The target is a bacterial superoxide dismutase.

Target sequence: MAYSLPQLPYDYAALEPYIDELTMKIHHDRHHQTYVDNLNQALELYPAAKDWTLSQLLANLAELPDQVAMTIRNNGGGHANHSLFWESLTPNPPKMPPQQLLIAITTAFGSFEKFKRQFATTAQQVFGSGWTWLVIDEDGQLAITATANQDSPLMLDQVPLLGIDVWEHAYYLQYQNRRLEYITAFWQVVNWTKVTERWGKNSD

Starting minibinder sequence: GAREAARREYERLMRILRPQEASFLPRFAAARARIAELSRQVARDPGSARLRQALGDVQFVLQPDELMLKDLREETAKYQ

The two are predicted to dock like this:
């Protein structure tokens, strides 16, 4: 079955003034759609993997033929990362994570404010194109990590809970080279309810 | 009216497009030069996985910026 572009769960302008309408339109309708199209094209060349989930594809890249592995890595990662990203944002964010997640973040990082500072520092320090993530790591612990380009934490047996896209296509129309202003604005649109749901399903 | 609203949207998009072009066009030229050089190296050593990977990486990083500028220009053209 072919992959498809997931519908945006809110209007293109819904995250204003933190993420502008034109960025959301281009980022979702063109960039994410391109990753989906290229992923589907690669899978037509390797039908043995057509029944694999996206998570299985990304976790098992070494089992893929060299001819399609790079395309599936890049475009499967792009599809996975952006699918998570849209759901991680909301026009009606809670101010804080729900109490269970807040306790887990505080235990792992010292405080919610220390978590945000470490996350923002990591995101600011991504050299070139990439992402910063809150994950459940291989040992079942909350951790902050970064990935290059469109690589996914799923490739490292980590469970992504929240990601910030720091490719310039994610922020440059509104923020230009001021990545830290974009990261600061990102906190105003995080869907902590969705992050908590992901954490709850993958904790135990 | 509709004409005036379209003119305002055109002007807004041009304020976005012009700084994008000024910022990104030198990087596009450098990236295209790197792609041309890597393409020549791949042609001279077609069995090199390392060179094919390097070429693919530069191409993959460049594509979203080119697509964004193309789409911004197309959006601007709708209001001319």
């Amino acid at each position: 079955m072919a992959y498809s572009l997931p519908q945006l769960p809110y209007d293109y302008a819904a995250l204003e003034p933190y993420i502008d309408e034109l960025t959301m339109k281009i980022h979702h309708d063109r960039h994410h759609q391109t990753y989906v199209d290229n992923l589907n094209q690669a899978l037509e060349l390797y039908p043995a993997a057509k029944d694999w989930t996206l998570s299985q594809l990304l976790a098992n890249l070494a089992e893929l033929p060299d001819q399609v592995a790079m395309t599936i890595r890049n475009n499967g990662g792009g599809h996975a990362n952006h699918s998570l990203f849209w759901e991680s944002l909301t026009p009606n964010p809670p101010k804080m994570p729900p109490q269970q997640l807040l306790i887990a973040i505080t235990t792992a990082f010292g405080s919610f404010e220390k978590f945000k500072r470490q996350f923002a520092t990591t995101a600011q320090q991504v050299f070139g194109s990439g992402w910063t993530w809150l994950v459940i790591d291989e040992d079942g612990q909350l951790a902050i990590t970064a990935t290059a380009n469109q690589d996914s934490p799923l490739m490292l047996d980590q469970v992504p809970l929240l990601g910030i896209d720091v490719w310039e296509h994610a922020y440059y129309l509104q923020y230009q080279n001021r990545r830290l202003e974009y990261i600061t604005a990102f906190w105003q649109v995080v869907n902590w309810t969705k992050v908590t749901e992901r954490w709850g399903k993958n904790s135990d | 009216g509709a004409r005036e609203a379209a003119r305002r949207e055109y002007e807004r998009l041009m304020r976005i497009l012009r700084p994008q072009e000024a910022s990104f066009l030198p990087r596009f030229a450098a990236a295209r030069a790197r792609i041309a050089e890597l393409s020549r190296q791949v042609a001279r050593d077609p069995g090199s996985a390392r060179l094919r990977q390097a070429l693919g990486d530069v191409q993959f990083v460049l594509q979203p910026d080119e697509l964004m500028l193309k789409d911004l220009r197309e959006e601007t053209a709708k209001y001319q």

All structures here are predicted, and every binding outcome is computed from their interfaces rather than measured.

Summary for Q53->R, in helix 2 of the binder: a predicted improvement. Both glutamine and arginine pack against target M70. The longer, charged side chain may suit this site better, but the unchanged contact does not explain the gain. This design becomes the parent, the best so far and the one on which further substitutions are made.

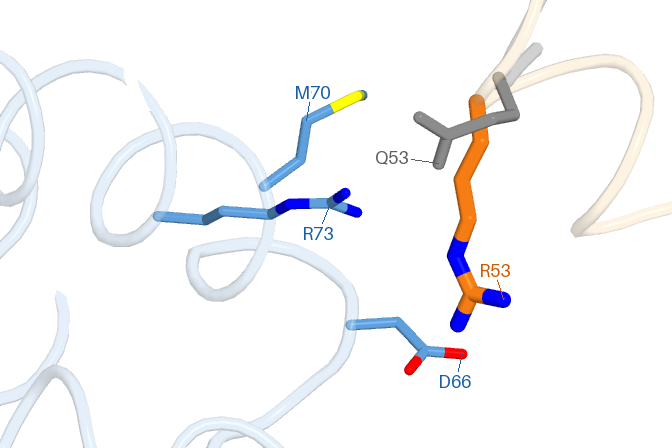
Q53->R near target D66, M70 and R73, with the old side chain in gray, the new one in orange and target residues in blue. In every panel, a dashed line is a polar contact in that particular model; the description keeps to bonds found in a majority of the models.

The L67->F variant is predicted to bind the target worse than the parent. In helix 2, leucine lies against target R30 and H31, whereas phenylalanine only grazes H31 and T34. Binder P64 gains contact with target H169, but the rigid ring seems to fit this surface less well than the branched leucine, which is retained.

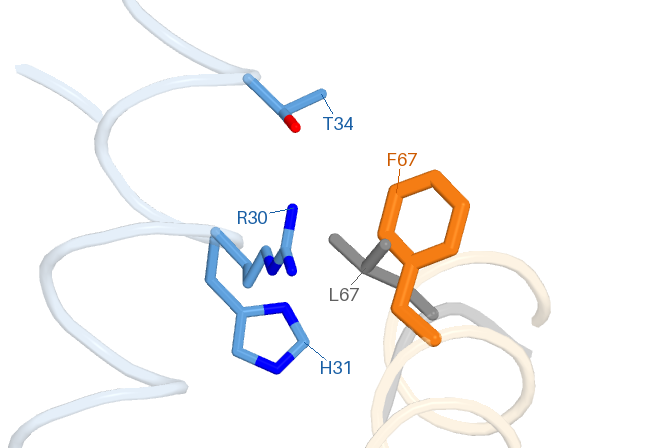
L67->F with target R30, H31 and T34.

With R27->E, the binder is a far weaker predicted hit than the parent. In helix 1, R27 forms a salt bridge with target E168, and the variant cannot be placed reliably on the target. Reversing the charge would set two carboxylates close together, a likely source of repulsion. Arginine stays.

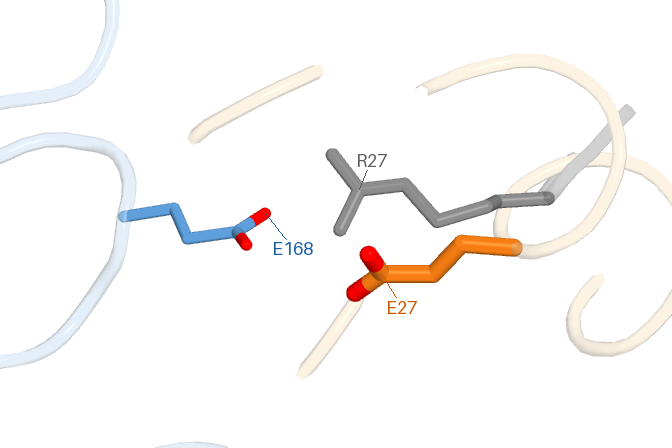
R27->E beside target E168, with the variant laid onto the earlier design's pose.

The V61->L variant is compared with the parent, and its predicted binding is far worse. Valine, in helix 2, sits just at the edge of target S129, N149 and W167. Leucine yields no dependable model of the complex. Its longer reach may disturb the way this parent docks, although such light contacts give little explanation for so large a loss. The substitution is dropped.

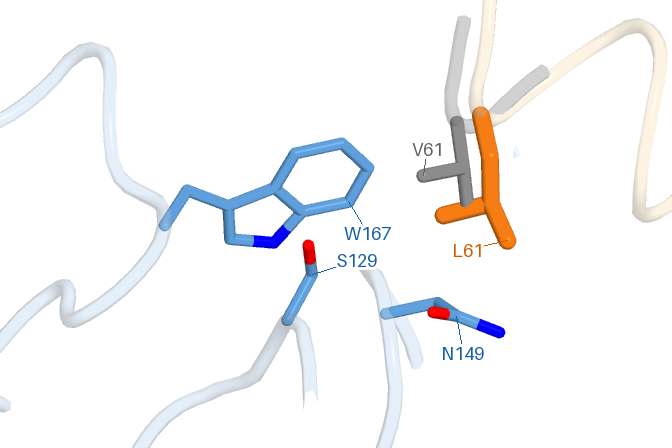
V61->L with target S129, N149 and W167.

Summary for F60->W: a large predicted setback. The phenylalanine projects from helix 2 and nestles among target Y35, N74, Q150 and W167. With tryptophan, the binding mode becomes uncertain. The fused rings are probably too broad for a site that accommodates a single ring, and the parent is unchanged.

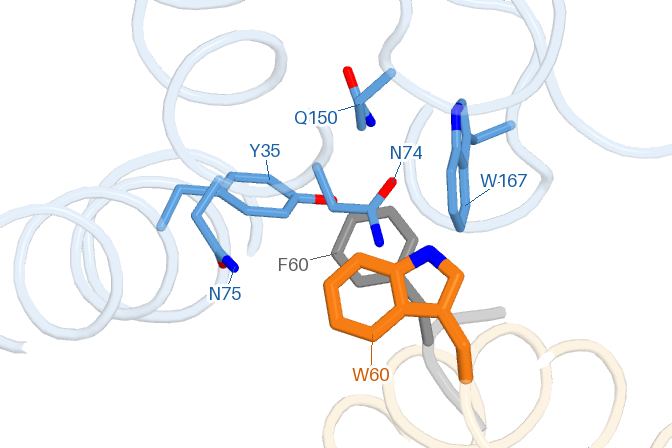
F60->W among target Y35, N74, N75, Q150 and W167.

The F60->T variant is expected to bind the target far worse. Again, no convincing arrangement of the complex emerges. Threonine is short and polar, and would probably leave the space between target Y35, N74, Q150 and W167 unfilled. Together with the tryptophan result, this suggests an anchor site that is sensitive to size, so F60 is kept.

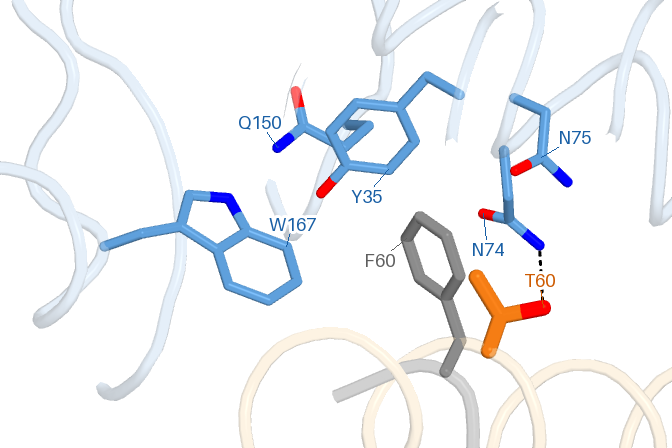
F60->T among target Y35, N74, N75, Q150 and W167.

With F60->Y and V61->M together, the binder is a much weaker predicted hit. These substitutions add a hydroxyl to the anchoring ring and lengthen its neighbor beside target S129, N149 and W167. The variant has no well-defined position on the target, so its contacts cannot be assessed. This design cannot separate the two effects, and neither substitution is carried forward.

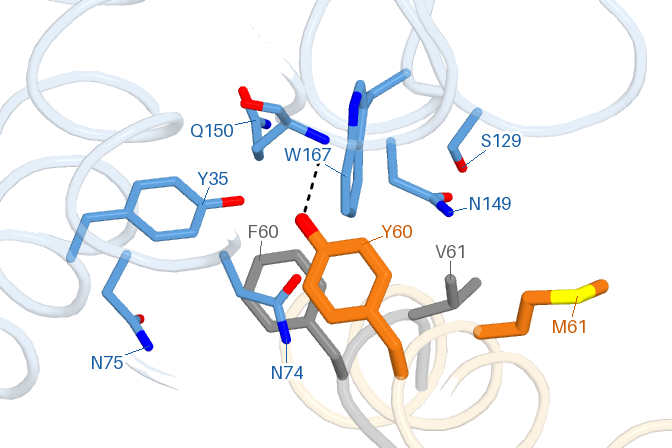
F60->Y and V61->M with target Y35, N74, N75, S129, N149, Q150 and W167.

The variant carrying G56->F, M68->F and E75->A is judged against the parent, and its computed binding is far worse. All three positions lie in helix 2. In the parent, G56 just reaches target M70, M68 rests on target H169 and L173, and E75 skims target L22 and K25. The variant gives no trustworthy docking. Either new ring could crowd the interface, but no single cause can be assigned, and all three substitutions are discarded.

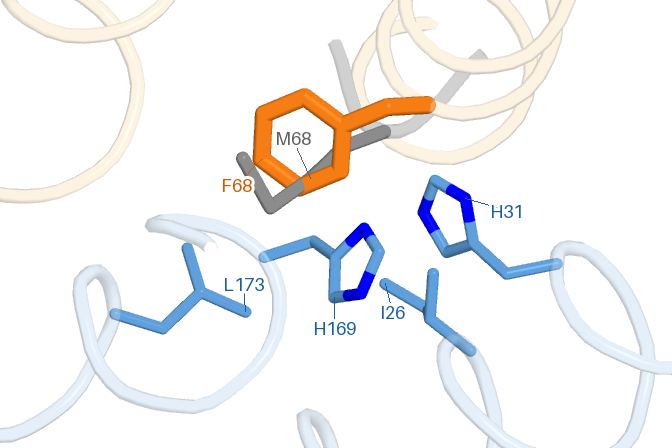
M68->F, one of the three substitutions, with target I26, H31, H169 and L173.

Summary for Q20->G: a large predicted improvement. Glutamine, in helix 1, packs against target Y172, while glycine hardly meets it. Elsewhere, binder F24 now contacts target E168 and binder M68 contacts target Y172. Glycine usually destabilizes a helix, so the benefit plausibly comes from removing an ill-suited polar side chain and letting nearby hydrophobic residues settle onto the target. This design becomes the parent.

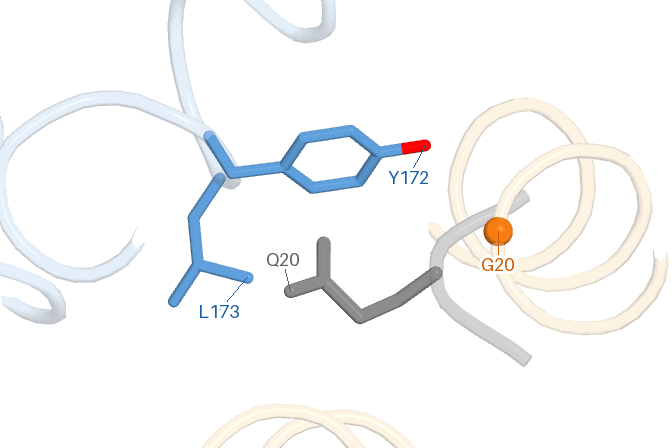
Q20->G with target Y172 and L173.

The variant with P19->H and P64->N is predicted to bind the target better. In helix 1, P19 only brushes target Y172, whereas histidine hydrogen-bonds to it and packs against target N177. In helix 2, asparagine preserves the proline's contact with target W167 and adds both packing and a hydrogen bond with target Y35.

The binder's G20 backbone also gains a hydrogen bond to target Y172, and D71 gains one to target H31, while L67 and the like-charged K70 lose contact with target R30. Polar partners for the tyrosines may account for the gain, as may the removal of prolines from the helices. The pair is carried forward, with neither credited alone.

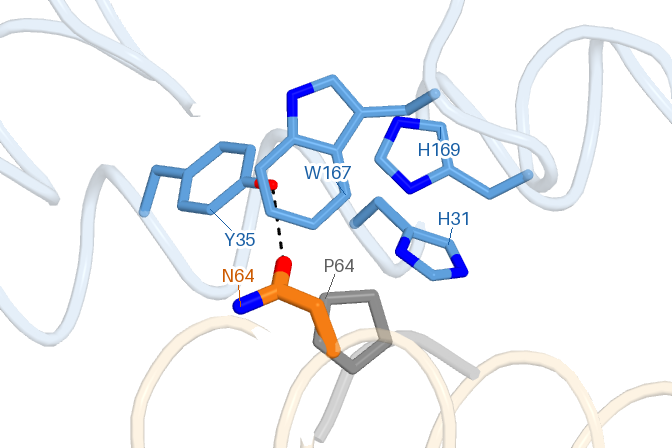
P64->N, one of the two substitutions, with target H31, Y35, W167 and H169.

With E74->D, the binder is a predicted hit comparable to the parent. The glutamate in helix 2 forms a salt bridge with target R30, which the shorter aspartate scarcely reaches. The bridge appears dispensable, perhaps because binder D71 also pairs with that arginine. The parent keeps E74.

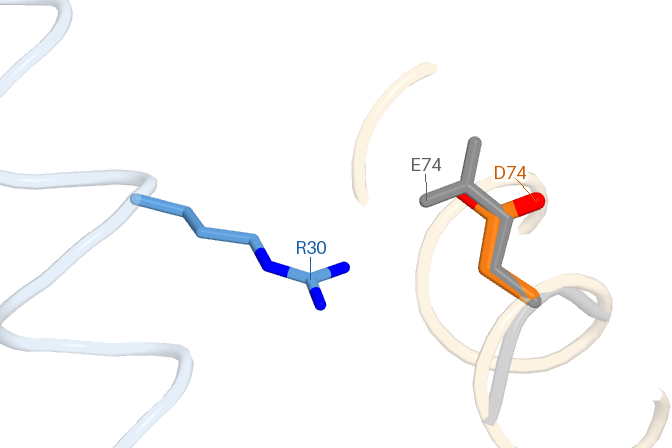
E74->D beside target R30.

The variant with F24->Y and M68->S is weighed against the parent, and its predicted binding is about equivalent. In helix 1, F24 packs against target E168 and Y172, whereas tyrosine instead hydrogen-bonds to E168. Serine gives up the methionine's packing on target E168, H169 and Y172, remaining only loosely near H31 and H169. Binder D65 also loses its like-charge approach to target E168. Polar gains may offset the lost packing, and neither substitution is adopted.

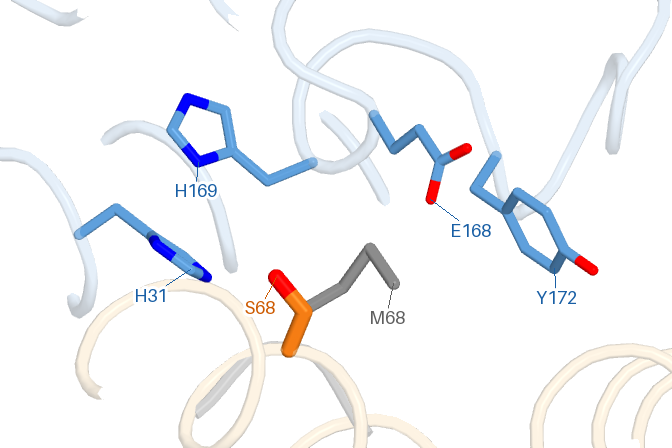
M68->S, one of the two substitutions, with target H31, E168, H169 and Y172.

Summary for R53->I with N64->M: a predicted neutral change. In this parent, R53 packs against target M70 and R73 and forms a salt bridge with target D151, at the cost of lying near the positive charge of R73. Isoleucine retains only the M70 contact. Methionine loses the asparagine's hydrogen bond but spreads across target H31, T34, Y35 and W167, and binder D65 is no longer close to target E168. Broader packing may compensate for the missing polar bonds. The parent stands.

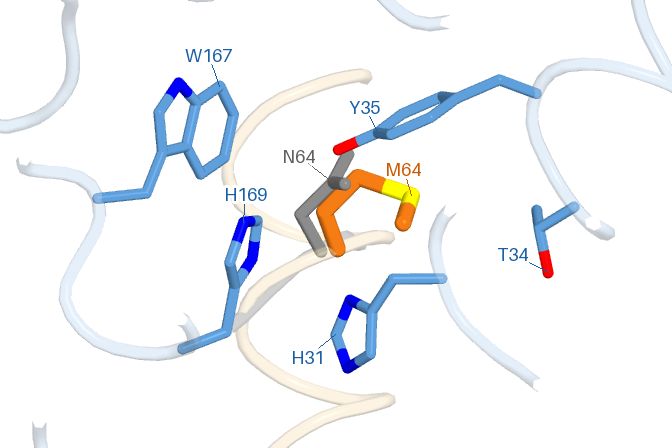
N64->M, one of the two substitutions, with target H31, T34, Y35, W167 and H169.

The D71->Y variant is expected to bind the target about as well as the parent. The aspartate in helix 2 packs against target I26 and R30, with a salt bridge to R30 and a hydrogen bond to H31. Tyrosine lies against all of these residues but makes neither bond. Binder L67 loses contact with target H31, and around target R30, binder E75 loses its salt bridge while K70 replaces K78 as a nearby positive charge. The ring's added surface may balance these losses, and D71 remains.

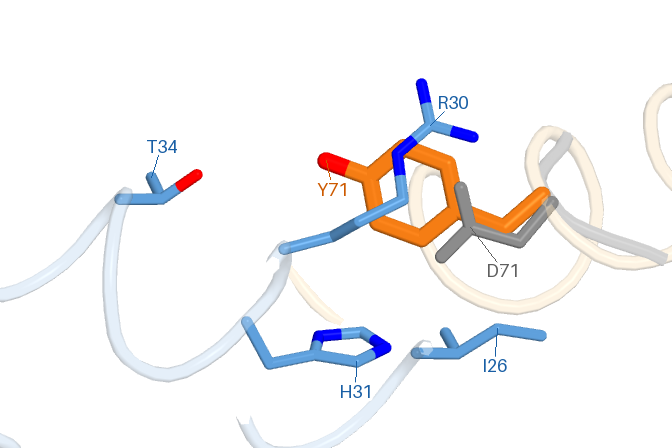
D71->Y with target I26, R30, H31 and T34.

With G20->M, S23->T and D71->S, the binder is a stronger predicted hit than the parent. In helix 1, methionine packs against target Y172 in place of the glycine's backbone hydrogen bond, and threonine hydrogen-bonds to that tyrosine, which S23 only approached. Position 20 can therefore hold a long side chain, so the earlier gain from glycine was probably not a matter of size alone.

In helix 2, serine maintains the packing on target I26 and R30, trading the aspartate's salt bridge and H31 bond for a hydrogen bond to R30. Binder V61 now packs against target W167 and L67 regains target R30, while I16 and M68 lose contact with target Y172, and M68 also with E168. The individual contributions are unresolved, and all three substitutions enter the new parent.

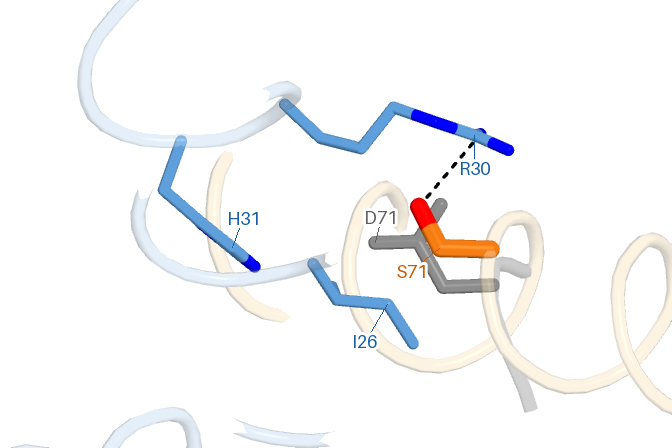
D71->S, one of the three substitutions, with target I26, R30 and H31.

The variant carrying F60->L, V61->L and S71->D is set against the parent, and its computed binding is worse. L60 still contacts target N74 and W167 but no longer packs against Y35 or Q150. L61 rests on target W167 as valine did, so leucine here does not always prevent docking. D71 restores the salt bridge to target R30.

Binder N64 gains hydrogen bonds to target H31 and H169, and M68 regains target E168. However, the binder loses the T23 hydrogen bond to target Y172, the F24 contact with target E168 and the R52 salt bridge to target D66. An underfilled anchor site is a plausible cause, though it is not isolated. The parent is retained.

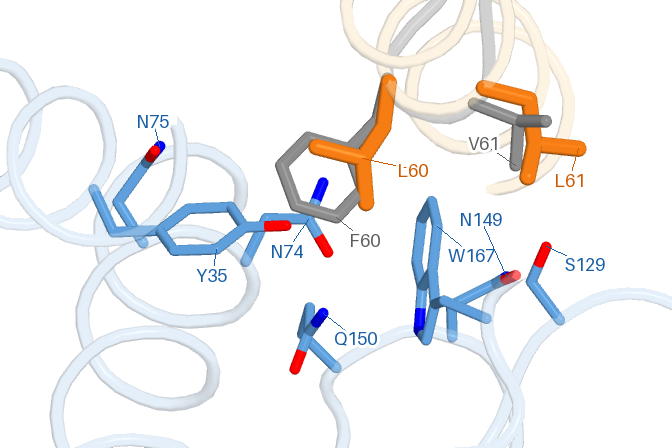
F60->L and V61->L, two of the three substitutions, with target Y35, N74, N75, S129, N149, Q150 and W167.

Summary for R27->K with R53->Q: a predicted neutral change. Lysine stays positive but makes only marginal contact with target E168. Glutamine loses both the salt bridge to target D151 and the like-charge approach to R73, and merely skirts M70 and R73. Binder K78 also comes near target R30. Neither salt bridge seems essential in this parent, which suggests that R27->E suffered mainly from the negative charge it introduced. Both arginines are kept.

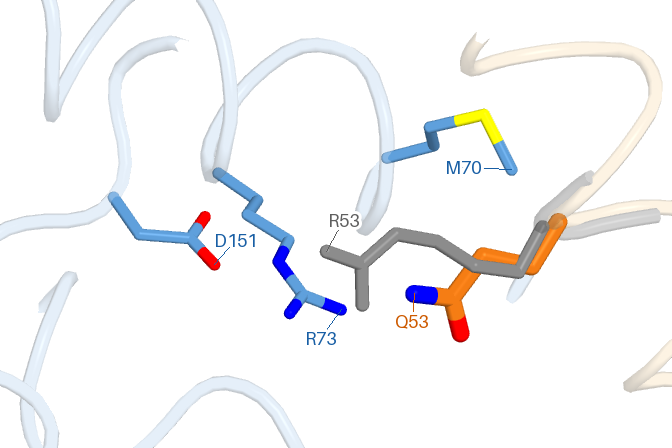
R53->Q, one of the two substitutions, with target M70, R73 and D151.

The F60->Y variant is predicted to bind the target about as well as the parent. Tyrosine preserves the ring's packing with target Y35, N74, Q150 and W167, and hydrogen-bonds to the N74 backbone. Binder M20 gains contact with target L173, and T23 now packs against target Y172. The new bond may simply repay the cost of taking a hydroxyl out of water. The earlier loss with F60->Y and V61->M may thus reflect the methionine, the combination or the different parent. F60 is retained.

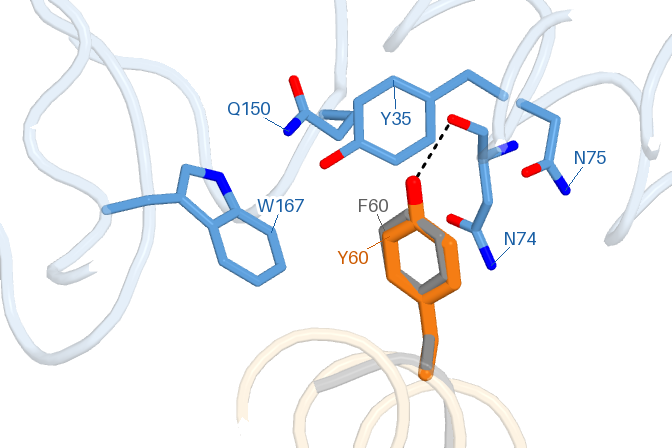
F60->Y among target Y35, N74, N75, Q150 and W167.

The best design overall carries P19->H, Q20->M, S23->T, Q53->R, P64->N and D71->S. It has a confidently modelled interface and is predicted to bind far better than the starting design.

Final sequence: GAREAARREYERLMRILRHMEATFLPRFAAARARIAELSRQVARDPGSARLRRALGDVQFVLQNDELMLKSLREETAKYQ

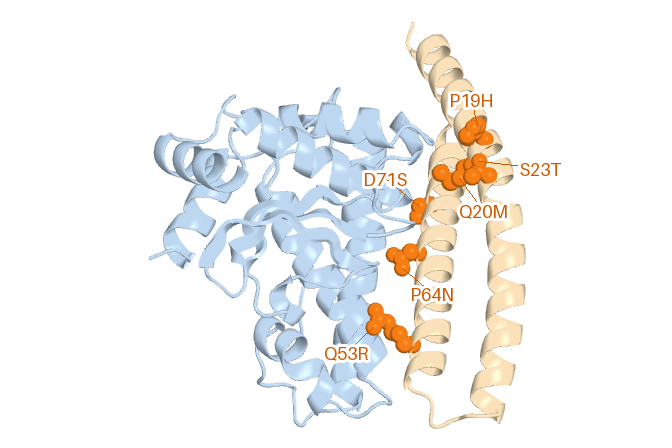
The whole final complex, with the target in pale blue, the binder in pale orange and side chains that differ from the start as orange spheres.

For this target, the predictions favor a single aromatic ring, phenylalanine or tyrosine, at binder position 60, seated among target Y35, N74, Q150 and W167. Beside it, they favor valine at 61 against W167, asparagine at 64 bonded to Y35, and leucine at 67 against R30 and H31. From helix 1, they favor surrounding target Y172 with hydrogen-bonding side chains at 19 and 23 and hydrophobic ones at 20 and 24, although most of this evidence comes from combined substitutions.

Charged sites appear more forgiving. The preferred design has a positive residue at binder position 27 facing target E168, and arginine at 53 near target M70 and D151, although its early advantage is not evident in later combinations. Around target R30 it has serine at 71 and acidic residues at 74 and 75, with aspartate or tyrosine also tolerated at 71 in an earlier parent. The predictions argue against a negative charge at 27, glutamine at 20, tryptophan or threonine at 60 and phenylalanine at 67, and suggest caution with longer side chains at 61.